# Antibody mutations at a strand-and-loop site on a gp53-like domain

A tyrosine on a β-strand, followed closely by a proline and a pair of serines, marks the binding site examined here on a gp53-like domain-containing protein from Bacteroides. The binder is an antibody Fv. All structures and outcomes come from computation, and none has been measured experimentally.

Target sequence: MIHSFSYCLYKISSLGTTYAKSDFSNVGTKSLGQNGYYKFPDGLLIQWGKKTSGTYSGTIYFPSSFYDTNYSLHLTCNNGNTGNDSSWIANYTSVSSSSFGYNNKYQQAANAGSNTASFYWFAIGRWK

Starting Fv: VH: EVKLLESGPGLVAPSESLSITCTISGFSLKFHDLSWIRQPPGKGLEWLGVIWSTKGKAFNSLFKSRLSITRDNSKSQVFLEMDSLQTDDTAMYYCAKPVTADTKDYWGQGTSVTVSS VL: EIVMTQSPKFMSTSIGDRVNITCKATQNIDNQVTWYQQKPGQSPQALIFLTDFRLTGVPARFTGSGSGTDFTLTINNVKSEDLADYFCLQTDNDERTFGSGTKLEIK

Folding the sequences together gives this model.
Amino acid sequence: MIHSFSYCLYKISSLGTTYAKSDFSNVGTKSLGQNGYYKFPDGLLIQWGKKTSGTYSGTIYFPSSFYDTNYSLHLTCNNGNTGNDSSWIANYTSVSSSSFGYNNKYQQAANAGSNTASFYWFAIGRWK
Amino acid sequence: EVKLLESGPGLVAPSESLSITCTISGFSLKFHDLSWIRQPPGKGLEWLGVIWSTKGKAFNSLFKSRLSITRDNSKSQVFLEMDSLQTDDTAMYYCAKPVTADTKDYWGQGTSVTVSS
Amino acid sequence: EIVMTQSPKFMSTSIGDRVNITCKATQNIDNQVTWYQQKPGQSPQALIFLTDFRLTGVPARFTGSGSGTDFTLTINNVKSEDLADYFCLQTDNDERTFGSGTKLEIK
Repeated sequence: MIHSFSYCLYKISSLGTTYAKSDFSNVGTKSLGQNGYYKFPDGLLIQWGKKTSGTYSGTIYFPSSFYDTNYSLHLTCNNGNTGNDSSWIANYTSVSSSSFGYNNKYQQAANAGSNTASFYWFAIGRWK
Repeated sequence: EVKLLESGPGLVAPSESLSITCTISGFSLKFHDLSWIRQPPGKGLEWLGVIWSTKGKAFNSLFKSRLSITRDNSKSQVFLEMDSLQTDDTAMYYCAKPVTADTKDYWGQGTSVTVSS
Repeated sequence: EIVMTQSPKFMSTSIGDRVNITCKATQNIDNQVTWYQQKPGQSPQALIFLTDFRLTGVPARFTGSGSGTDFTLTINNVKSEDLADYFCLQTDNDERTFGSGTKLEIK
């Protein structure tokens, strides 16, 4: 009687090791902060972050390394618009499995130069 | 298994050149960055430089005029060269793979270089 | 060049204590700090990456915190195996720089 009930509870408790929980708490390795990543068991890796203002160019390190350089990298610059027509662009300049290089530029009419605006970045690829 | 192994001359005379090879295995050098670090006896860590997979290189500004870092992806090797050695260049020299948050850190065990007349 | 001012240079502590080691950068470096441990006779090993990401196999009693210019490595419940030198490293610009180091001794 009590033995049979305990066996059923054992079977129920083991489901979390076989199936994903409804809140995904047992799925993959992750850190969901402002600079974070989600590493899925099947090999998908999603990473993101924010570069704060004050820097024209540099290198951003991923929280987790991609398997190779076959990932998709996206940067979006915060436009420091003060009512002018201008485009503020963060560009990647290089990639590796663990990092990417960037620079920040602006274009306003025929003028171009460097900027120090913050930007968000996002990358998706595989970790295996 | 990821491994890094430094190989260098051990003893070098003052004003001569140093050449150290880092041989890696367990990952593809083509997609990765490697750094060189040294540690003089009884002192702290000095970052020397990095070679990225596609961005090129950067060096410690104090040593920049004397340093060269190159790579051969087909041999899984990275090379450090330093000219005009002085006795204060005596140190343990390390190569290291970039750190990641959810894996083990990988440094070579280092190679000792002594600069002595 | 970004200078990392690390303190204290030397610390003597007892097993079970809580230890704080700090690094201050000369400019904003976002979260681009790595903390290293070097036990006697060994190569350095990273403990904490990007300020607060603990590496695989690093005990939970090691934690990192901070942002901008001020960063802290905290060791809770210090153990005898924590006898080591500790270093911070900034990686915000292409020329990276180590802090000068902290020697931790256990009474």

Numbering runs sequentially along each chain and follows no antibody scheme. Binder residues carry the prefix VH or VL, and residues without a prefix belong to the target. At the start, VL meets the tyrosine, Y61, along with P63 and the region around K51, while VH reaches S64, S65 and residues S94 to S99. Each variant is made from the current lead, initially the starting Fv, and compared with it.

## 1. VL F49S

Framework residue VL F49 rests against P63, and the mutation replaces its ring with a small polar group. Predicted binding is essentially unchanged, so the starting Fv remains the lead. The serine has no lasting target contact, but VH P98 and VL L50 now lie against Y61, which may make up for the missing ring.

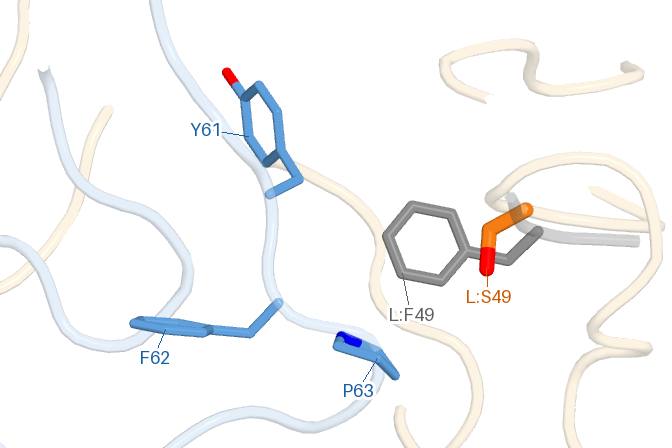
VL F49S near target Y61, F62 and P63, with the old side chain in gray, the new one in orange and target residues in blue. Only one of the repeated predictions is pictured each time, with dashes for its possible hydrogen bonds; the discussion ignores those that don't recur across predictions.

## 2. VH D102G

In CDR-H3, VH D102 forms a salt bridge with K39 and a hydrogen bond with S64. The glycine variant is about as likely to bind, by the model, and is not kept. Glycine only grazes P63, while VH A101 settles against S64 and S65, and VH F31 loses D68 and S97. The salt bridge seems dispensable, perhaps because an exposed ion pair gains little over contact with water.

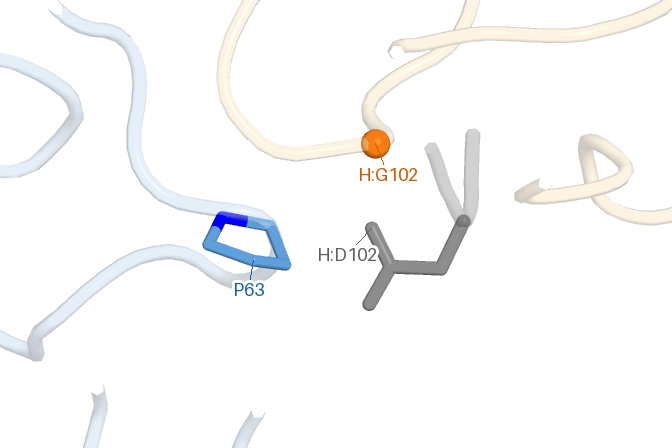
VH D102G beside target P63, with the old binder superimposed on the new pose.

## 3. VL D92E

VL D92 in CDR-L3 pairs its charge with K51, and glutamate extends that acid by a methylene group. The score does not separate this variant from the current lead, which stays. The salt bridge gives way to a hydrogen bond with Y102 and a main-chain bond with T59, apparently an even exchange.

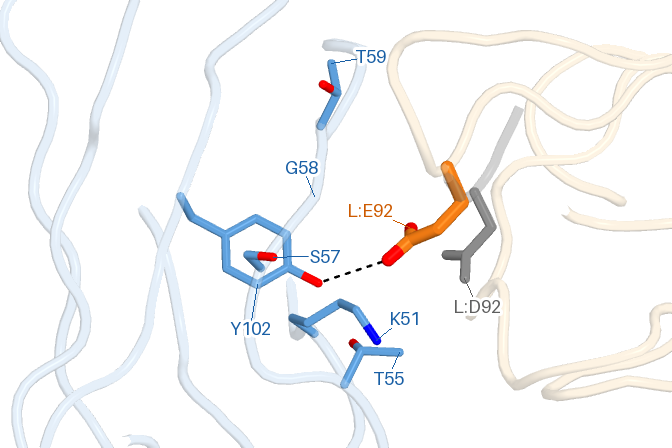
VL D92E among target K51, T55, T59 and Y102.

## 4. VH A101G

The backbone of VH A101, in CDR-H3, hydrogen-bonds to the backbone of P63. With its methyl group removed, the variant is predicted to bind more tightly and becomes the current lead.

Glycine itself scarcely reaches P63, and VH F31 loses its contacts with D68 and S97. The flanking residues gain, however: VH T100 meets S98, and VH D102 sits against S64 and bonds to the S65 backbone. Glycine permits backbone angles that alanine disfavors, which may let the loop fit these serines better.

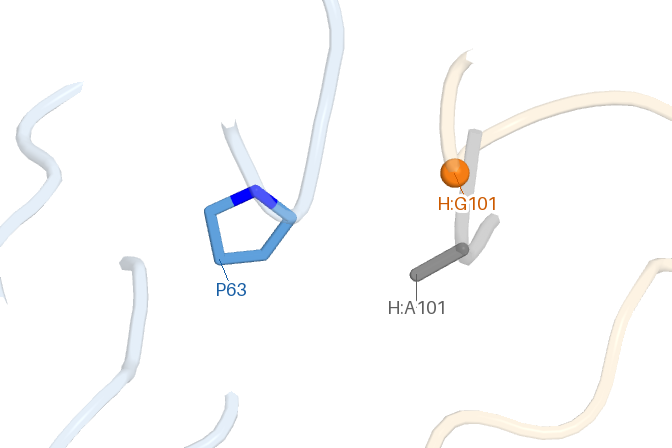
VH A101G beside target P63.

## 5. VL Q32F

VL Q32 in CDR-L1 lies in light contact with T59 and Y61. Predicted binding is far weaker with phenylalanine there, and the mutation is dropped. The model finds no reliable placement for the Fv, so new contacts cannot be assigned. A rigid ring may be too bulky for the space beside this strand.

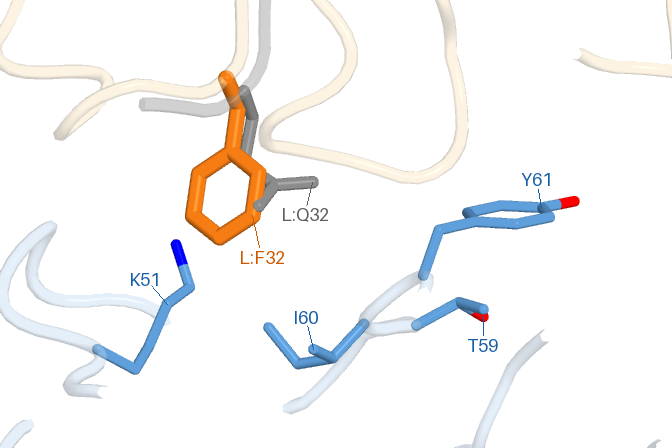
VL Q32F with target K51, T59, I60 and Y61.

## 6. VH D102G

In the current lead, which carries VH G101, VH D102 touches S64 and S65 and bonds to the S65 backbone. Changing it to glycine makes no appreciable difference by the score, and the aspartate is retained. The new residue forms a main-chain hydrogen bond with P63, suggesting that the loop can hold this region without a side chain at this position.

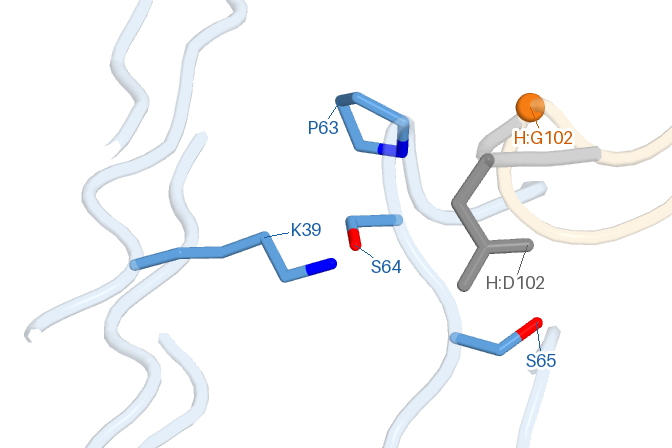
VH D102G near target K39, P63, S64 and S65.

## 7. VL D92T

VL D92 now combines its K51 salt bridge with hydrogen bonds to S53 and T55. A neutral threonine in its place is predicted to bind about equally well, leaving the lead as it is. Threonine only skims S53, T55, G58 and T59, while VL Q32 gains a bond to the Y61 backbone. Together with the glutamate variant, this implies that pairing with K51 from this position is optional.

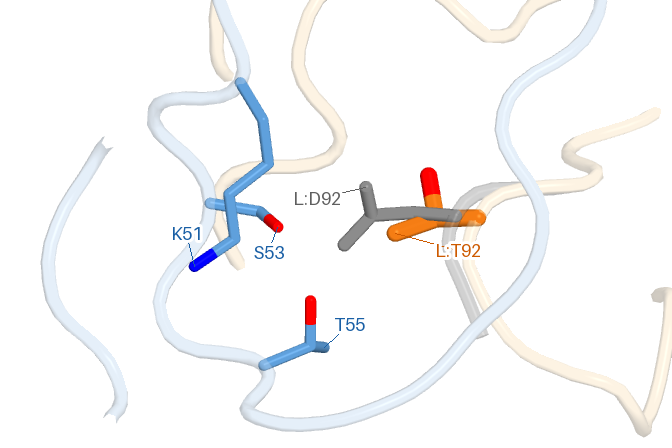
VL D92T near target K51, S53 and T55.

## 8. VL R96P

VL R96 in CDR-L3 both lies against Y61 and hydrogen-bonds to it. The proline variant is less likely to bind, by the model, and is set aside. Proline makes no persistent contact, and the bond from VH D102 to S65 also disappears. Arginine's long side chain and flat, hydrogen-donating tip suit a tyrosine, so their loss is a plausible cause, although proline could also distort the loop.

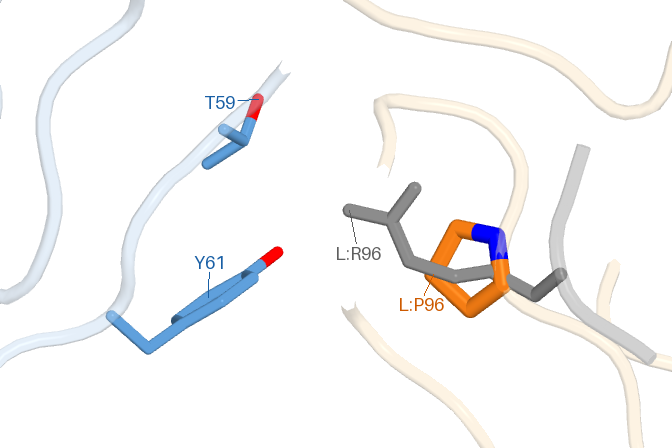
VL R96P with target T59 and Y61.

## 9. VH D102R

This mutation reverses the charge of VH D102, which contacts S64 and S65. Predicted binding stays at about the same level, and the lead is unchanged. Arginine reaches to Y37 instead, lying against it and forming a hydrogen bond. Since aspartate, glycine and arginine fare alike, the position probably has room to find different partners.

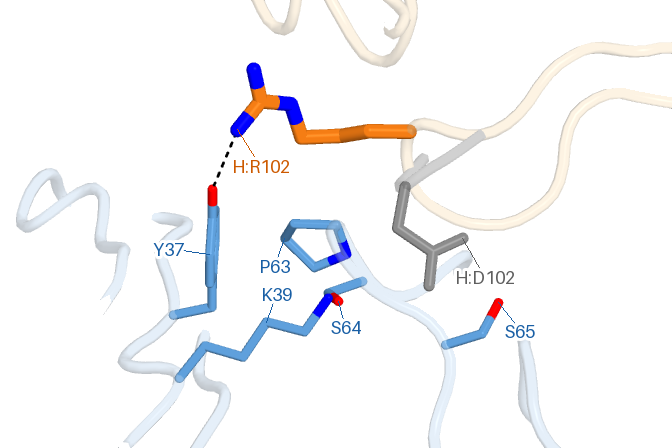
VH D102R among target Y37, K39, S64 and S65.

## 10. VL D30P

VL D30 in CDR-L1 nestles against K51, T52 and S53, with hydrogen bonds to the T52 side chain and the backbone of T52 and S53. The proline variant is far inferior by the score and is discarded. No dependable pose emerges. Proline lacks both the carboxylate and a backbone NH, and it restricts the main chain, so it probably cannot reproduce this polar network.

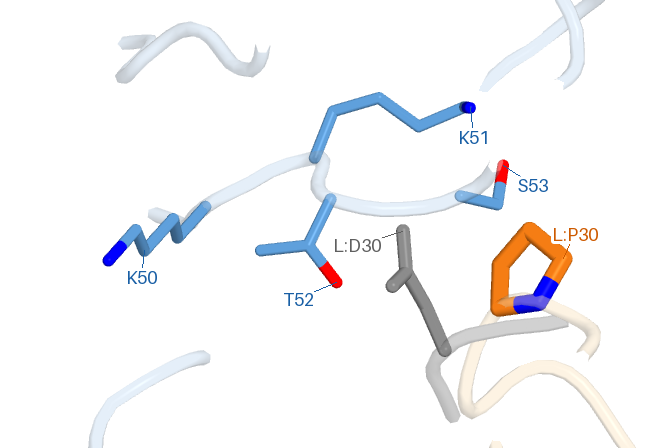
VL D30P near target K50 to S53, with the variant superimposed on the earlier design's pose.

## 11. VL T91V

VL T91 in CDR-L3 just brushes T59, and valine keeps its shape while exchanging a hydroxyl for a methyl. The variant is predicted to bind more weakly and is not carried forward. Valine contacts Y61 and VL D30 gains a salt bridge with K51, but backbone bonds from VL N28 to T52 and from VH D102 to S65 are lost. The added nonpolar contact may not repay those shifts elsewhere.

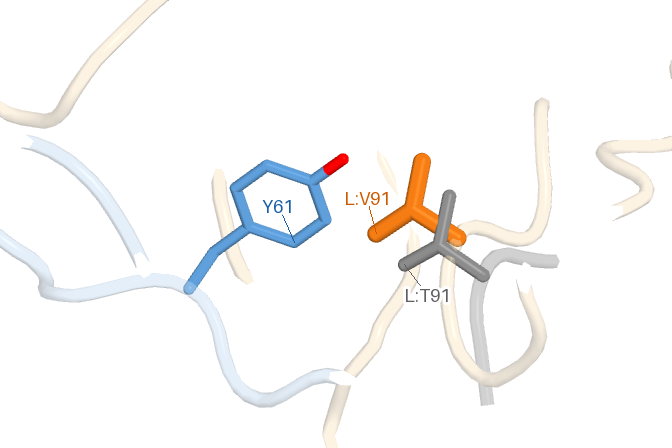
VL T91V beside target Y61.

## 12. VH W52F

VH W52 in CDR-H2 has only marginal contact with T59 and Y61. Predicted binding is stronger with phenylalanine, and this variant becomes the current lead, keeping VH G101. The smaller ring touches the same residues just as lightly, while VH D102 loses its close contact with S64 and its bond to S65. These contacts do not explain the gain, though reduced crowding is one possibility.

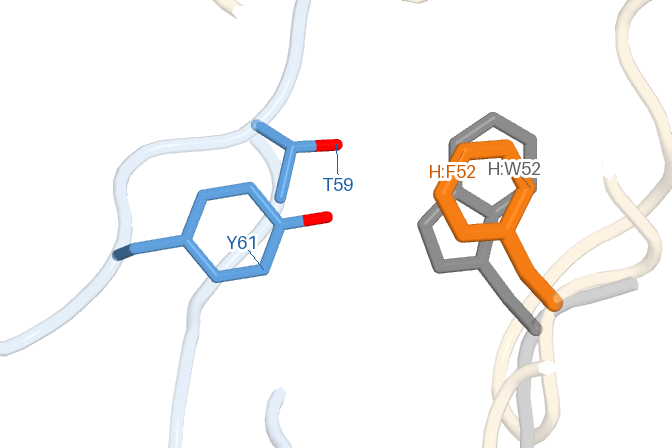
VH W52F near target T59 and Y61.

## 13. VL I29L

VL I29 in CDR-L1 grazes S53, and leucine moves its branch point one carbon outward. The variant is inferior by the score, so isoleucine stays. Leucine has no stable contact with the target. VL D30 and VL D92 gain salt bridges with K51, but VL D30 leaves S53, and VL N28 and VL Q32 lose their bonds to the backbone of T52 and T59, respectively. Isoleucine probably shapes the loop for those interactions, which seem to outweigh the ion pairs.

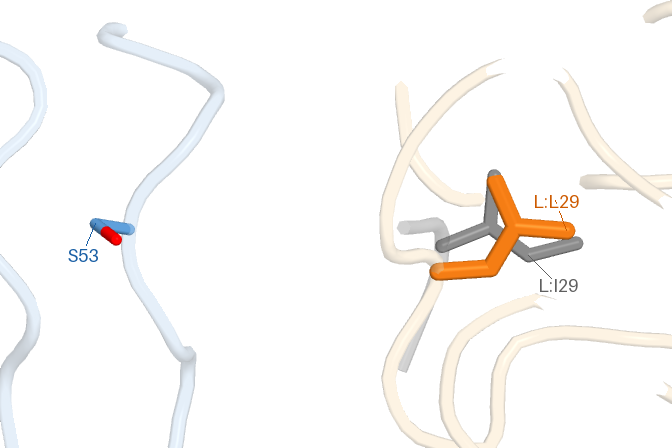
VL I29L beside target S53.

## 14. VH T54D

VH T54 in CDR-H2 sits against S96. With aspartate here, the Fv is much less likely to bind, by the model, and the mutation is rejected. The acid makes only glancing contact with S94 and V95, and both VH K55 and VL Q32 lose their hydrogen bonds to T59. A charge facing this neutral stretch may be costly to strip of water, unsettling the fit of both chains.

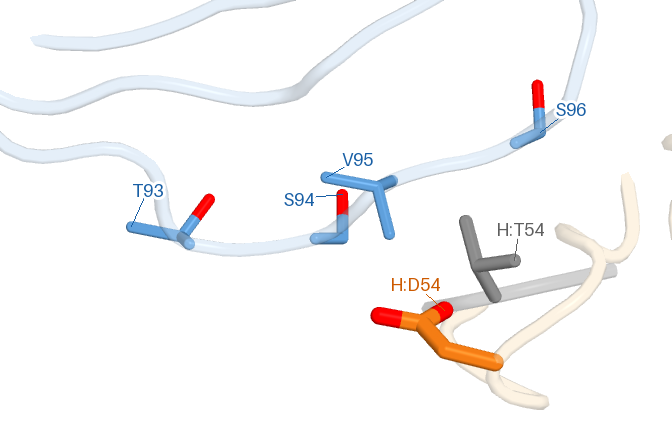
VH T54D along target T93, S94, V95 and S96.

## 15. VL F53K

The ring of VL F53, in CDR-L2, lies against S31, Y37 and P63. The lysine variant is superior by the score and takes over as the current lead. Lysine trades those contacts for a hydrogen bond to the P63 backbone, and VL N31 moves off N35. A flexible donor may suit this largely polar patch, with its available backbone carbonyl, better than a hydrophobic ring does.

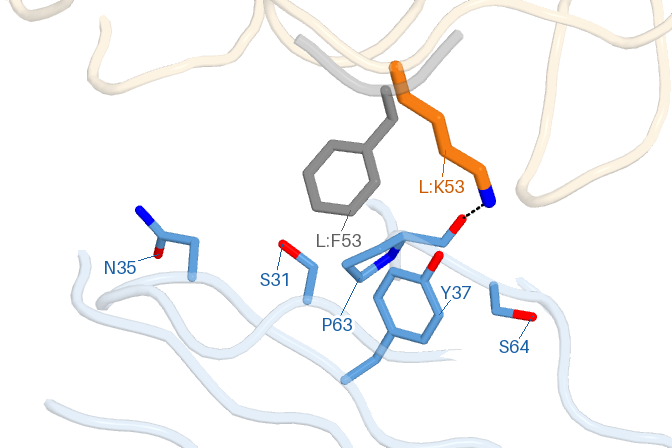
VL F53K among target S31, N35, Y37, P63 and S64.

## 16. VH F52N

VH F52 touches T59 and Y61 only lightly. Replacing it with a small, polar asparagine gives a variant predicted to bind far more weakly, and phenylalanine is retained. The complex cannot be modelled with confidence. Taken with the tryptophan result, this suggests that a medium-sized ring fills space or supports nearby loops in a way its sparse target contacts do not reveal.

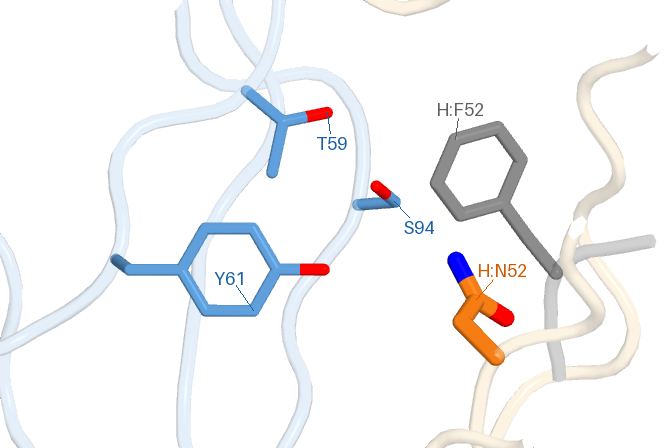
VH F52N near target T59, Y61 and S94.

## 17. VL Q32F

In the current lead, VL Q32 hydrogen-bonds to the T59 backbone. Phenylalanine at this position leaves predicted binding much weaker, and the lead stands. As in variant 5, the model settles on no trustworthy pose. The same result in two backgrounds suggests that the strand needs a slim polar partner here, since the ring adds bulk and cannot supply glutamine's hydrogen bond.

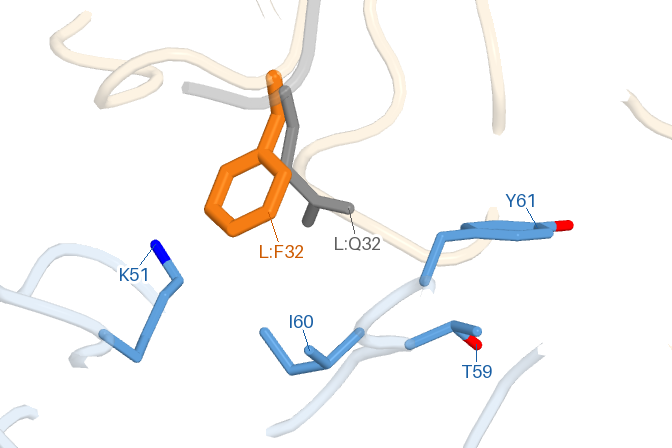
VL Q32F with target K51, T59, I60 and Y61.

## The final design and what the site favors

The best design is variant 15, which carries VH W52F + VH A101G + VL F53K. It is predicted to bind far more tightly than the starting Fv, and its interface is modelled with confidence.

Final Fv: VH: EVKLLESGPGLVAPSESLSITCTISGFSLKFHDLSWIRQPPGKGLEWLGVIFSTKGKAFNSLFKSRLSITRDNSKSQVFLEMDSLQTDDTAMYYCAKPVTGDTKDYWGQGTSVTVSS VL: EIVMTQSPKFMSTSIGDRVNITCKATQNIDNQVTWYQQKPGQSPQALIFLTDKRLTGVPARFTGSGSGTDFTLTINNVKSEDLADYFCLQTDNDERTFGSGTKLEIK

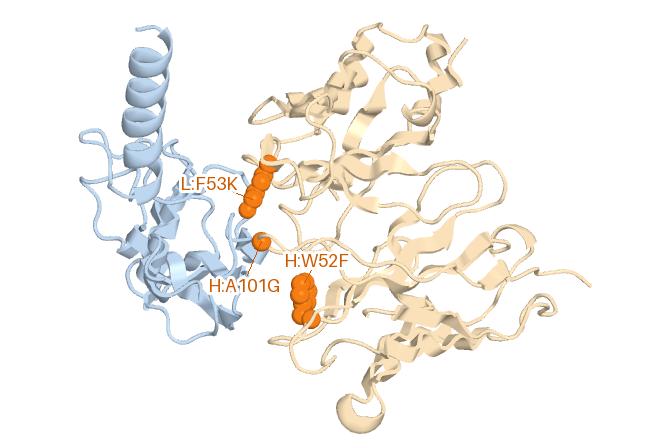
The whole final complex, with the target in pale blue, the binder in pale orange and side chains that differ from the start as orange spheres.

The predictions favor a binder that surrounds Y61 and hydrogen-bonds to the backbone on either side of it. VL R96 supplies a long donor against the tyrosine, with VL F49 and VL L50 adding nonpolar contact, although VL F49 proves replaceable in the starting Fv. VL D30 and VL N28 provide short polar side chains for T52 and S53, apparently positioned by VL I29. The T59 backbone takes the amide of VL Q32, and the P63 backbone favors the lysine of VL K53 over a ring. VH K55 and VL D94 also bond to T59, but neither is varied.

On the VH side, the model prefers a compact, neutral VH T54 against V95 and S96, a medium-sized ring at VH F52, and flexibility at VH G101. VH D102 and VL D92 tolerate quite different side chains, and salt bridges to K39 or K51 bring no evident predicted advantage.

The changes predicted to cost most are a ring at VL Q32, proline at VL D30, an acid at VH T54 and a small polar residue at VH F52. Proline at VL R96 is also disfavored, as are the seemingly conservative VL I29L and VL T91V, both of which come with lost hydrogen bonds to the target backbone.